Mutating a minibinder against an OmpR family response regulator

The target was a DNA-binding response regulator of the OmpR family from Sphingomonadales, possibly a single domain of it.

Target sequence: MTQTQPRLLLIDDEPALAEFLAGAATSSGFQPIIADDHEHFRRCYVEDSPELVAIDLGMPGMDGIELLRFLAEQKACQPILIISGFDRRILESAFNLGEEMGLKMVGPVSKPARLEELEMLLVQLREQLVR

Starting binder: SFSLEVREIAFRAFFRLYYRAKKKGIDDDDEIIEILERASEEYPEDVREYLLELIEAYREYVEERRRQ

A model of the two together, with the target as the first chain:
Amino acid sequence: MTQTQPRLLLIDDEPALAEFLAGAATSSGFQPIIADDHEHFRRCYVEDSPELVAIDLGMPGMDGIELLRFLAEQKACQPILIISGFDRRILESAFNLGEEMGLKMVGPVSKPARLEELEMLLVQLREQLVR
Amino acid sequence: SFSLEVREIAFRAFFRLYYRAKKKGIDDDDEIIEILERASEEYPEDVREYLLELIEAYREYVEERRRQ
């Protein structure tokens, strides 16, 4: 009956990494939506109502924490995945911050992400979204 | 102990300062840590205290990588 794949809104300012994440999303049954910056991300979030959101915290010039605040202000209920090449402790602390903002946090995923691990996570999340 | 707002401000400061140093071509982790610590002095006490905790976590990460 449903013809559309669930949408994954992602933001990452490195084109090769964005393409890698989008490819993993496609392989896992999502329609990827790639945002170039904060304003584009906000528009996509409001206009496309994505079922999953992925944010790269390590984007130079783009404040990933501000995006978590935005999602909290939107009262986002969908899973929020964070990705970073930083230390696990810092990544886990940012994860906990998102949870305290009221977000449904998933992951986190450390860069470099292994394709198989990412795909397994995304498939599990997709199956949860199908009811 | 630290409010959500304080932690949020400190995280934003940490990432912005770190990537600004990287963009300037500073790749030495010890130098990056010194830059972060020096910049932390410009923040209110509660933000500075949490920011220093983040910097310490980064320092421990660097030490672990050196052992590998």

All structures and effects on binding here are a model's best guesses, computed rather than measured.

Step 1. Glu8 to Asp shortened a side chain in the binder's first helix that touched the target's Ile65 and Met101 and formed a salt bridge with its Arg69. Once this mutation was made, the predicted interaction was undermined, and the starting binder remained the working design. The model could not place the variant reliably. Aspartate keeps the charge but may have lacked the reach.

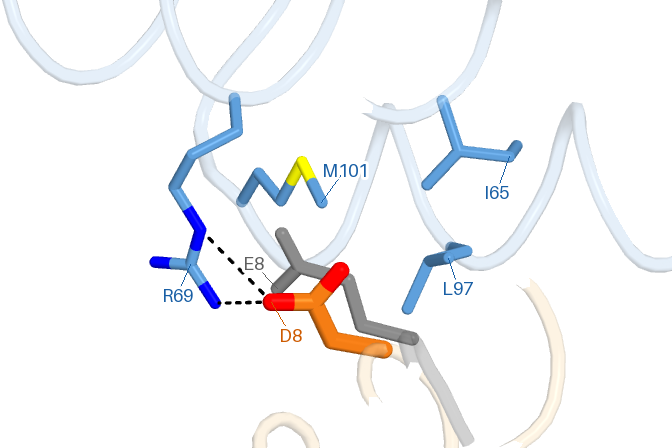
Glu8 to Asp near the target's Ile65, Arg69 and Met101, with the old side chain gray, the new one orange and target residues blue. The close-ups each come from a single predicted structure, whose polar contacts are dashed; some don't hold up in repeat predictions, and the text doesn't count them.

Step 2. Phe11 to Trp enlarged a first-helix ring lying against the target's Ile65, Ser93 and Ala94. The mutation weakened predicted binding and was dropped. No dependable bound structure emerged, perhaps because the double ring was too bulky for this site.

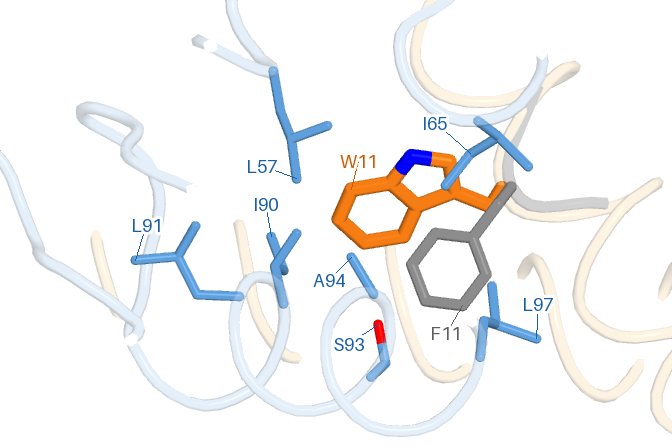
Phe11 to Trp among the target's Ile65, Ile90, Ser93, Ala94 and Leu97.

Step 3. Leu4 to Val trimmed a residue near the start of the first helix that touched the target's Leu97, Glu100 and Met101. As I read the prediction, this was a gain for binding, and it entered the working design. Valine still met Leu97 and Glu100 but no longer reached Met101. The contacts alone did not explain the benefit.

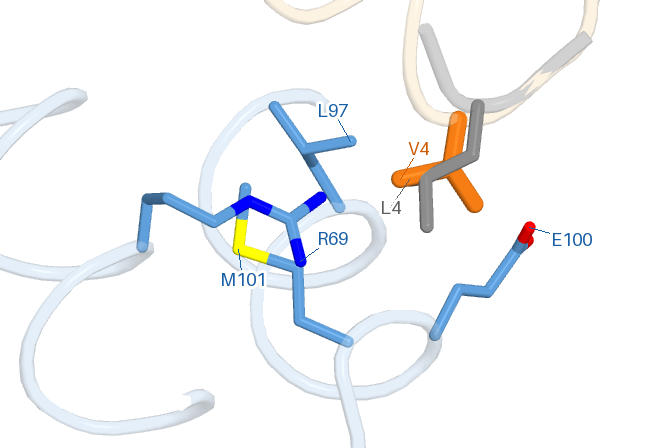
Leu4 to Val beside the target's Leu97, Glu100 and Met101.

Step 4. Phe15 to Arg and Tyr19 to Leu replaced neighboring rings on the first helix. Phe15 had touched the target's Leu57, Ile65 and Phe86, while Tyr19 had lain against Gly58, Pro60 and Phe86 and hydrogen-bonded to the Gly58 backbone. The pair made for a worse predicted binder and was discarded. Its placement was uncertain. Arginine would bring charge into an oily patch, and leucine cannot make that hydrogen bond, so either could have been responsible.

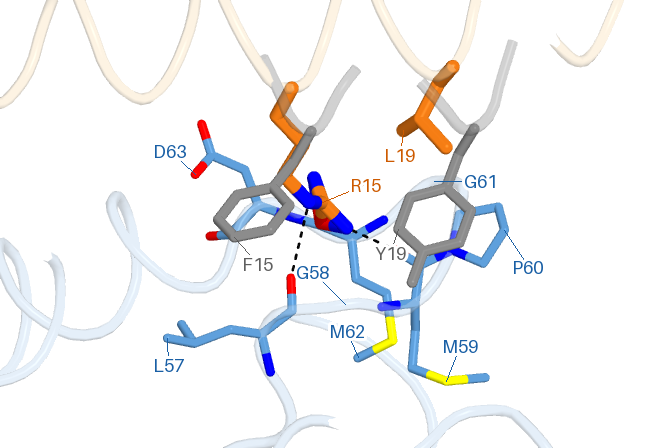
Phe15 to Arg and Tyr19 to Leu by the target's loop from Leu57 to Asp63.

Step 5. Val4 to Gln was combined with Phe11 to Tyr. The valine had touched the target's Leu97 and Glu100, and the phenylalanine its Ile65, Ser93, Ala94 and Leu97. In the model, this variant engaged the target far less strongly than the working design did, so it was set aside. It had no trustworthy bound arrangement. Both mutations added polar groups near nonpolar surface, a plausible cost, but their effects could not be separated.

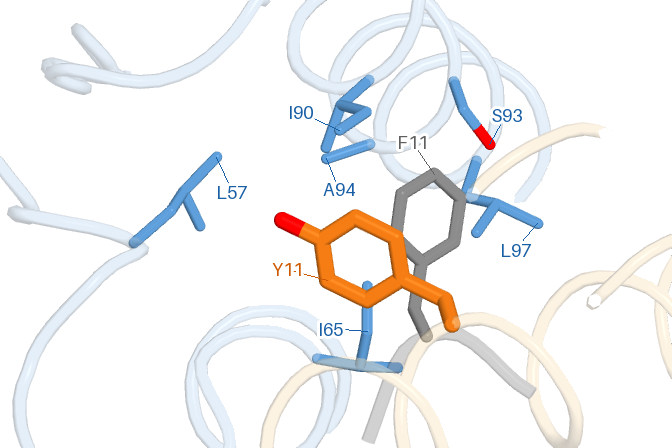
Phe11 to Tyr among the target's Ile65, Ser93, Ala94 and Leu97.

Step 6. Phe11 to Leu exchanged the same ring, still against the target's Ile65, Ser93, Ala94 and Leu97, for a smaller branched chain. With it, the binder was predicted to bind more tightly, and Leu11 joined the working design. Leucine retained these contacts except Ala94. The binder's Phe15 now reached the target's Ile90, and its Tyr50 hydrogen-bonded to Ser93, while contact with Leu97 passed from its Val4 and Arg7 to Glu8. Less bulk may have let the helices settle better.

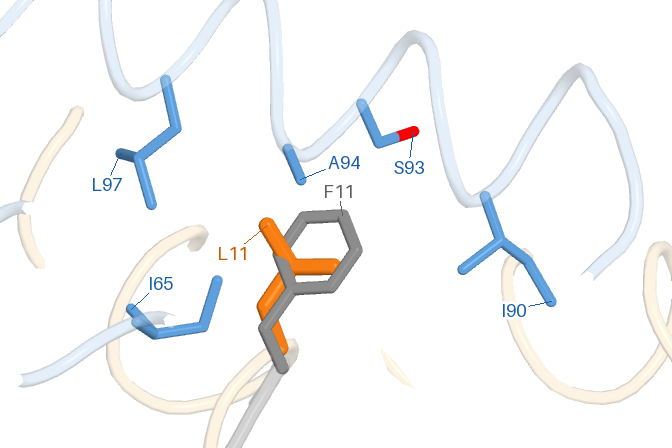
Phe11 to Leu with the target's Ile65, Ser93, Ala94 and Leu97.

Step 7. Phe14 to Tyr added a hydroxyl to a first-helix ring resting on the target's Phe86 and Ile90. Once it was made, the predicted interaction stayed about the same, and the working design kept Phe14. Tyrosine met the same partners, suggesting that the hydroxyl was tolerated but added little. The binder's Leu54 gained contact with Ile90, while its Tyr61 lost a hydrogen bond to the target's Gly85 backbone.

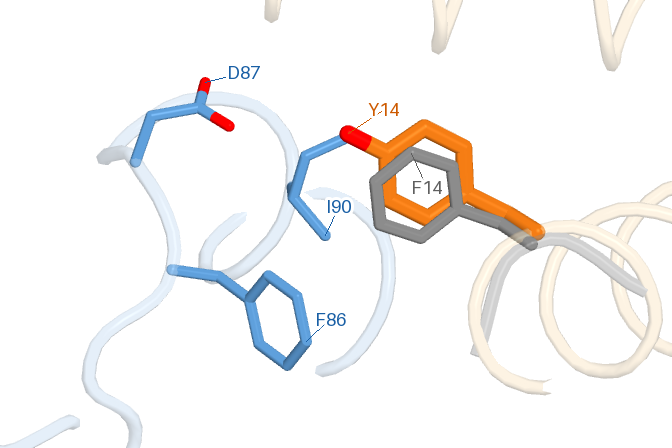
Phe14 to Tyr next to the target's Phe86, Asp87 and Ile90.

Step 8. Phe15 to Leu shrank a residue spanning the target's Leu57, Ile65, Phe86 and Ile90. It weakened computed binding and was not kept. Leucine reached only Ile65 and Phe86, and the binder's Tyr19 and Tyr61 lost their hydrogen bonds to the target's backbone. Unlike position 11, this site seemed to need the full ring.

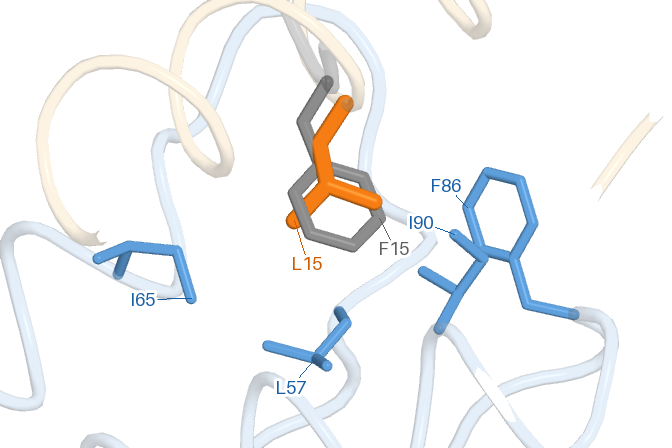
Phe15 to Leu amid the target's Leu57, Ile65, Phe86 and Ile90.

Step 9. Glu8 to Lys came with Tyr58 to Phe in the binder's third helix. Glu8 had paired with the target's Arg69 and touched Leu97 and Met101, while Tyr58 had touched Phe86. To my eye, the prediction showed a large loss for binding, and neither mutation was retained. The model found no convincing complex. Repulsion between lysine and Arg69 was the likelier cause, though the missing tyrosine hydroxyl could have contributed.

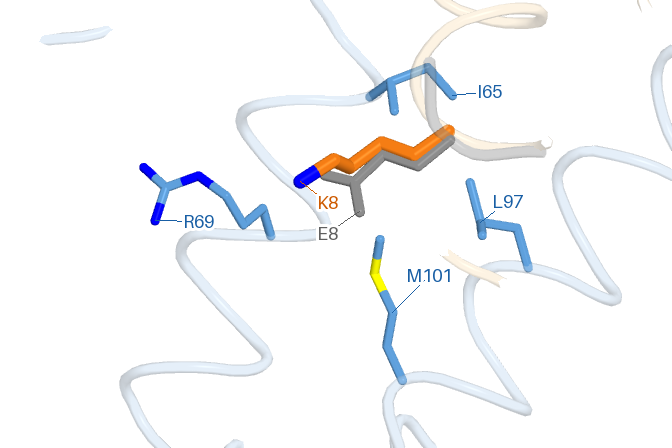
Glu8 to Lys near the target's Ile65, Arg69, Leu97 and Met101.

Step 10. Glu60 to Lys reversed a third-helix charge that had formed a salt bridge with the target's Arg89. The result was an essentially unchanged predicted binder, and Glu60 stayed. Lysine sat near the like-charged Arg89 without evident penalty. Perhaps this pairing was exposed to water, which screens charges and lets long side chains move apart.

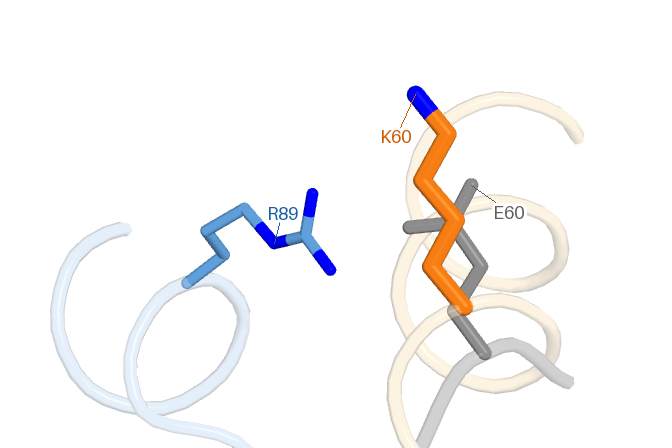
Glu60 to Lys beside the target's Arg89.

Step 11. Tyr58 to His put a smaller polar ring where the binder had touched the target's Phe86. This variant was predicted to engage the target more strongly than the working design did, and replaced it. Histidine lay against the target's Asp87 and hydrogen-bonded to it, and the binder's Leu54 reached Ile90, although its Tyr50 and Tyr61 lost hydrogen bonds. A compact polar ring may have suited this partly acidic loop.

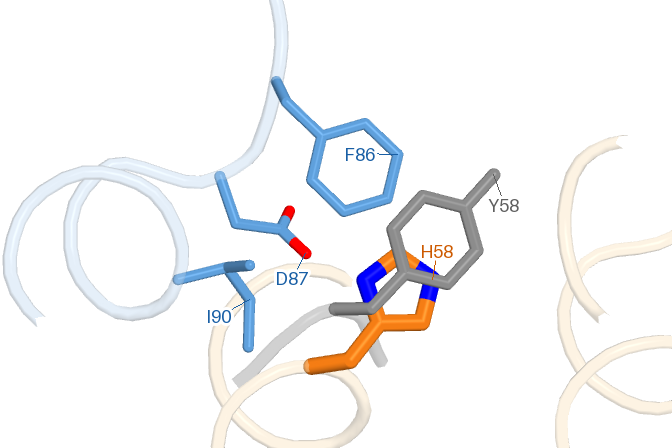
Tyr58 to His near the target's Phe86, Asp87 and Ile90.

Step 12. Leu11 to Phe restored the original ring where leucine had touched the target's Ile65, Ser93 and Leu97. With it, the modelled binder appeared to bind less tightly, so leucine stayed. The ring additionally reached Ile90 and Ala94, but the binder's Tyr19 lost contact with Phe86 and its Leu54 with Ile90. Extra contact at one position probably came at the expense of fit elsewhere.

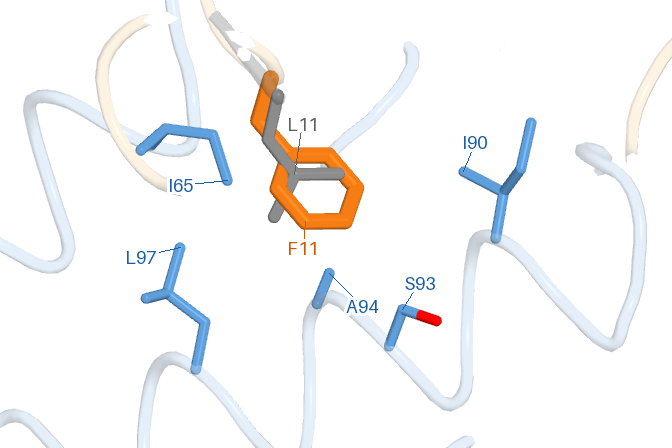
Leu11 to Phe among the target's Ile65, Ile90, Ser93, Ala94 and Leu97.

Step 13. Leu11 to Gly removed the side chain that met the target's Ile65, Ser93 and Leu97. Once it was gone, the predicted interaction was severely undermined, and the mutation was rejected. Glycine only grazed Ile65, and the binder's His58 lost its bond to Asp87. Glycine likely left a hollow and loosened the helix, so shrinking this position had its limit.

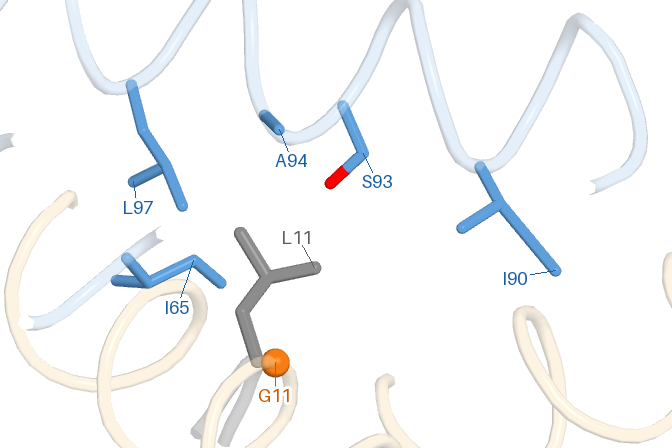
Leu11 to Gly with the target's Ile65, Ser93 and Leu97.

Step 14. Arg7 to Pro in the first helix and Glu60 to Asn in the third replaced residues that formed salt bridges with the target's Glu100 and Arg89, respectively. Together they greatly weakened predicted binding and were discarded. Both bridges vanished, with proline just brushing Leu97 and asparagine scarcely reaching Arg89. Because position 60 had tolerated lysine, suspicion fell on the helix-disrupting proline, though it was not tested alone.

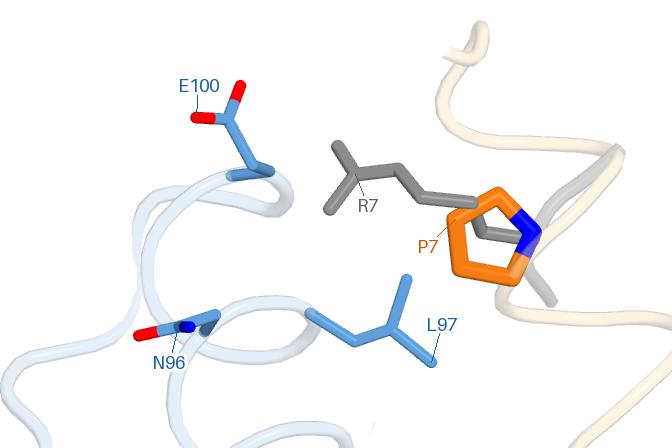
Arg7 to Pro near the target's Asn96, Leu97 and Glu100.

Step 15. Glu60 to Asp and Tyr61 to Gln altered adjacent third-helix residues, the first paired with the target's Arg89 and the second touching its Asp87. I read the computed result as a gain for binding, and both entered the working design. Aspartate kept the salt bridge and nestled against Arg89. Glutamine hydrogen-bonded to the target's backbone at Gly85 and Asp87 and touched Phe86. The binder's Ala57 reached Asp87 and Ile90 and its Tyr50 regained the bond to Ser93, although His58 lost its own to Asp87. Smaller side chains may have let the helix approach more closely, but neither mutation could be credited alone.

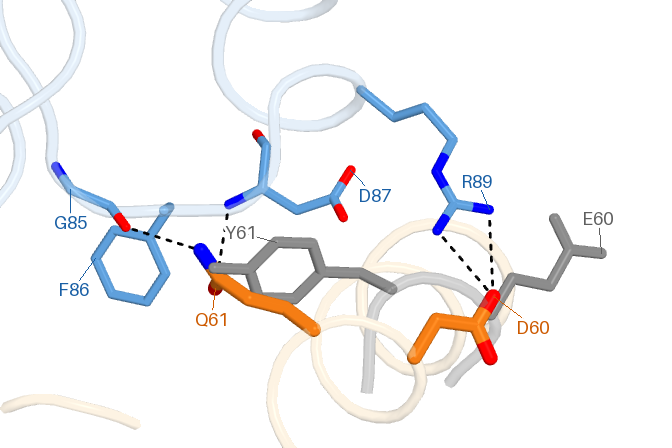
Tyr61 to Gln and Glu60 to Asp by the target's Gly85, Phe86, Asp87 and Arg89.

Step 16. Phe15 to Tyr and Tyr19 to Gln changed the rings that covered, respectively, the target's Leu57, Ile65, Phe86 and Ile90, and its Gly58, Pro60 and Phe86. They made for a worse predicted binder and were not adopted. Tyr15 kept the old contacts and added Gly58. Gln19 preserved the hydrogen bond to the Gly58 backbone but no longer met Phe86, and the binder's Arg16 lost a salt bridge with the target's Asp63. Either the lost ring or a poorly accommodated hydroxyl might have been the cause.

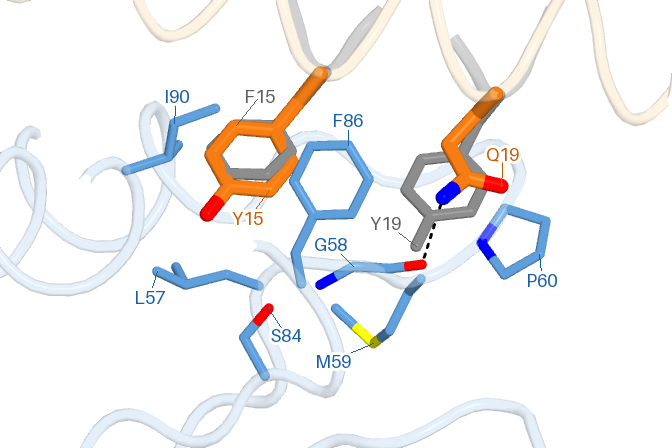
Phe15 to Tyr and Tyr19 to Gln near the target's Leu57, Gly58, Pro60 and Phe86.

The best design overall came from step 15 and carried Leu4 to Val, Phe11 to Leu, Tyr58 to His, Glu60 to Asp and Tyr61 to Gln. It was predicted to bind far better than the starting binder, with a confidently modelled interface.

Final binder: SFSVEVREIALRAFFRLYYRAKKKGIDDDDEIIEILERASEEYPEDVREYLLELIEAHRDQVEERRRQ

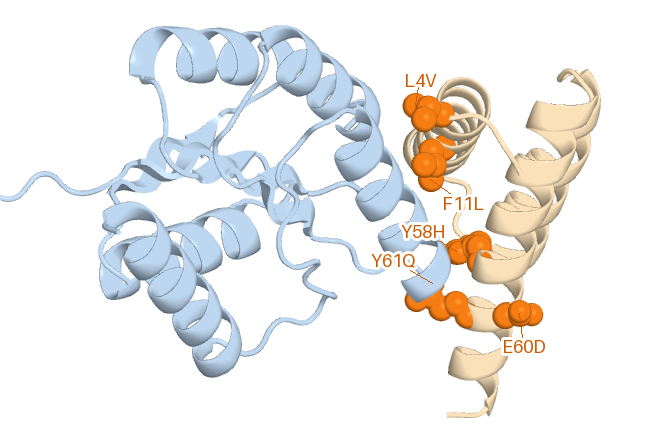
The final complex, with the target pale blue, the binder pale orange and side chains that differ from the start as orange spheres.

For this target, the predictions favored a fitted hydrophobic center on the binder's first helix. That meant leucine at position 11 against the target's Ile65 and Leu97, phenylalanine at 15 across Leu57, Ile65, Phe86 and Ile90, and either phenylalanine or tyrosine at 14. Valine was preferred to leucine at 4, and Tyr19 seemed worth keeping, though it was never mutated alone. Around this center, the binder's Glu8 paired with the target's Arg69, Arg7 with Glu100, and the untested Arg12 and Arg16 with Asp63. On the third helix, the predictions favored compact polar residues facing the target from Gly85 to Arg89: His58, and Asp60 together with Gln61, although the charge at 60 mattered little by itself. They argued against aromatic rings or glycine at 11, leucine at 15 and aspartate at 8 and, from paired mutations only, against lysine at 8 and proline at 7.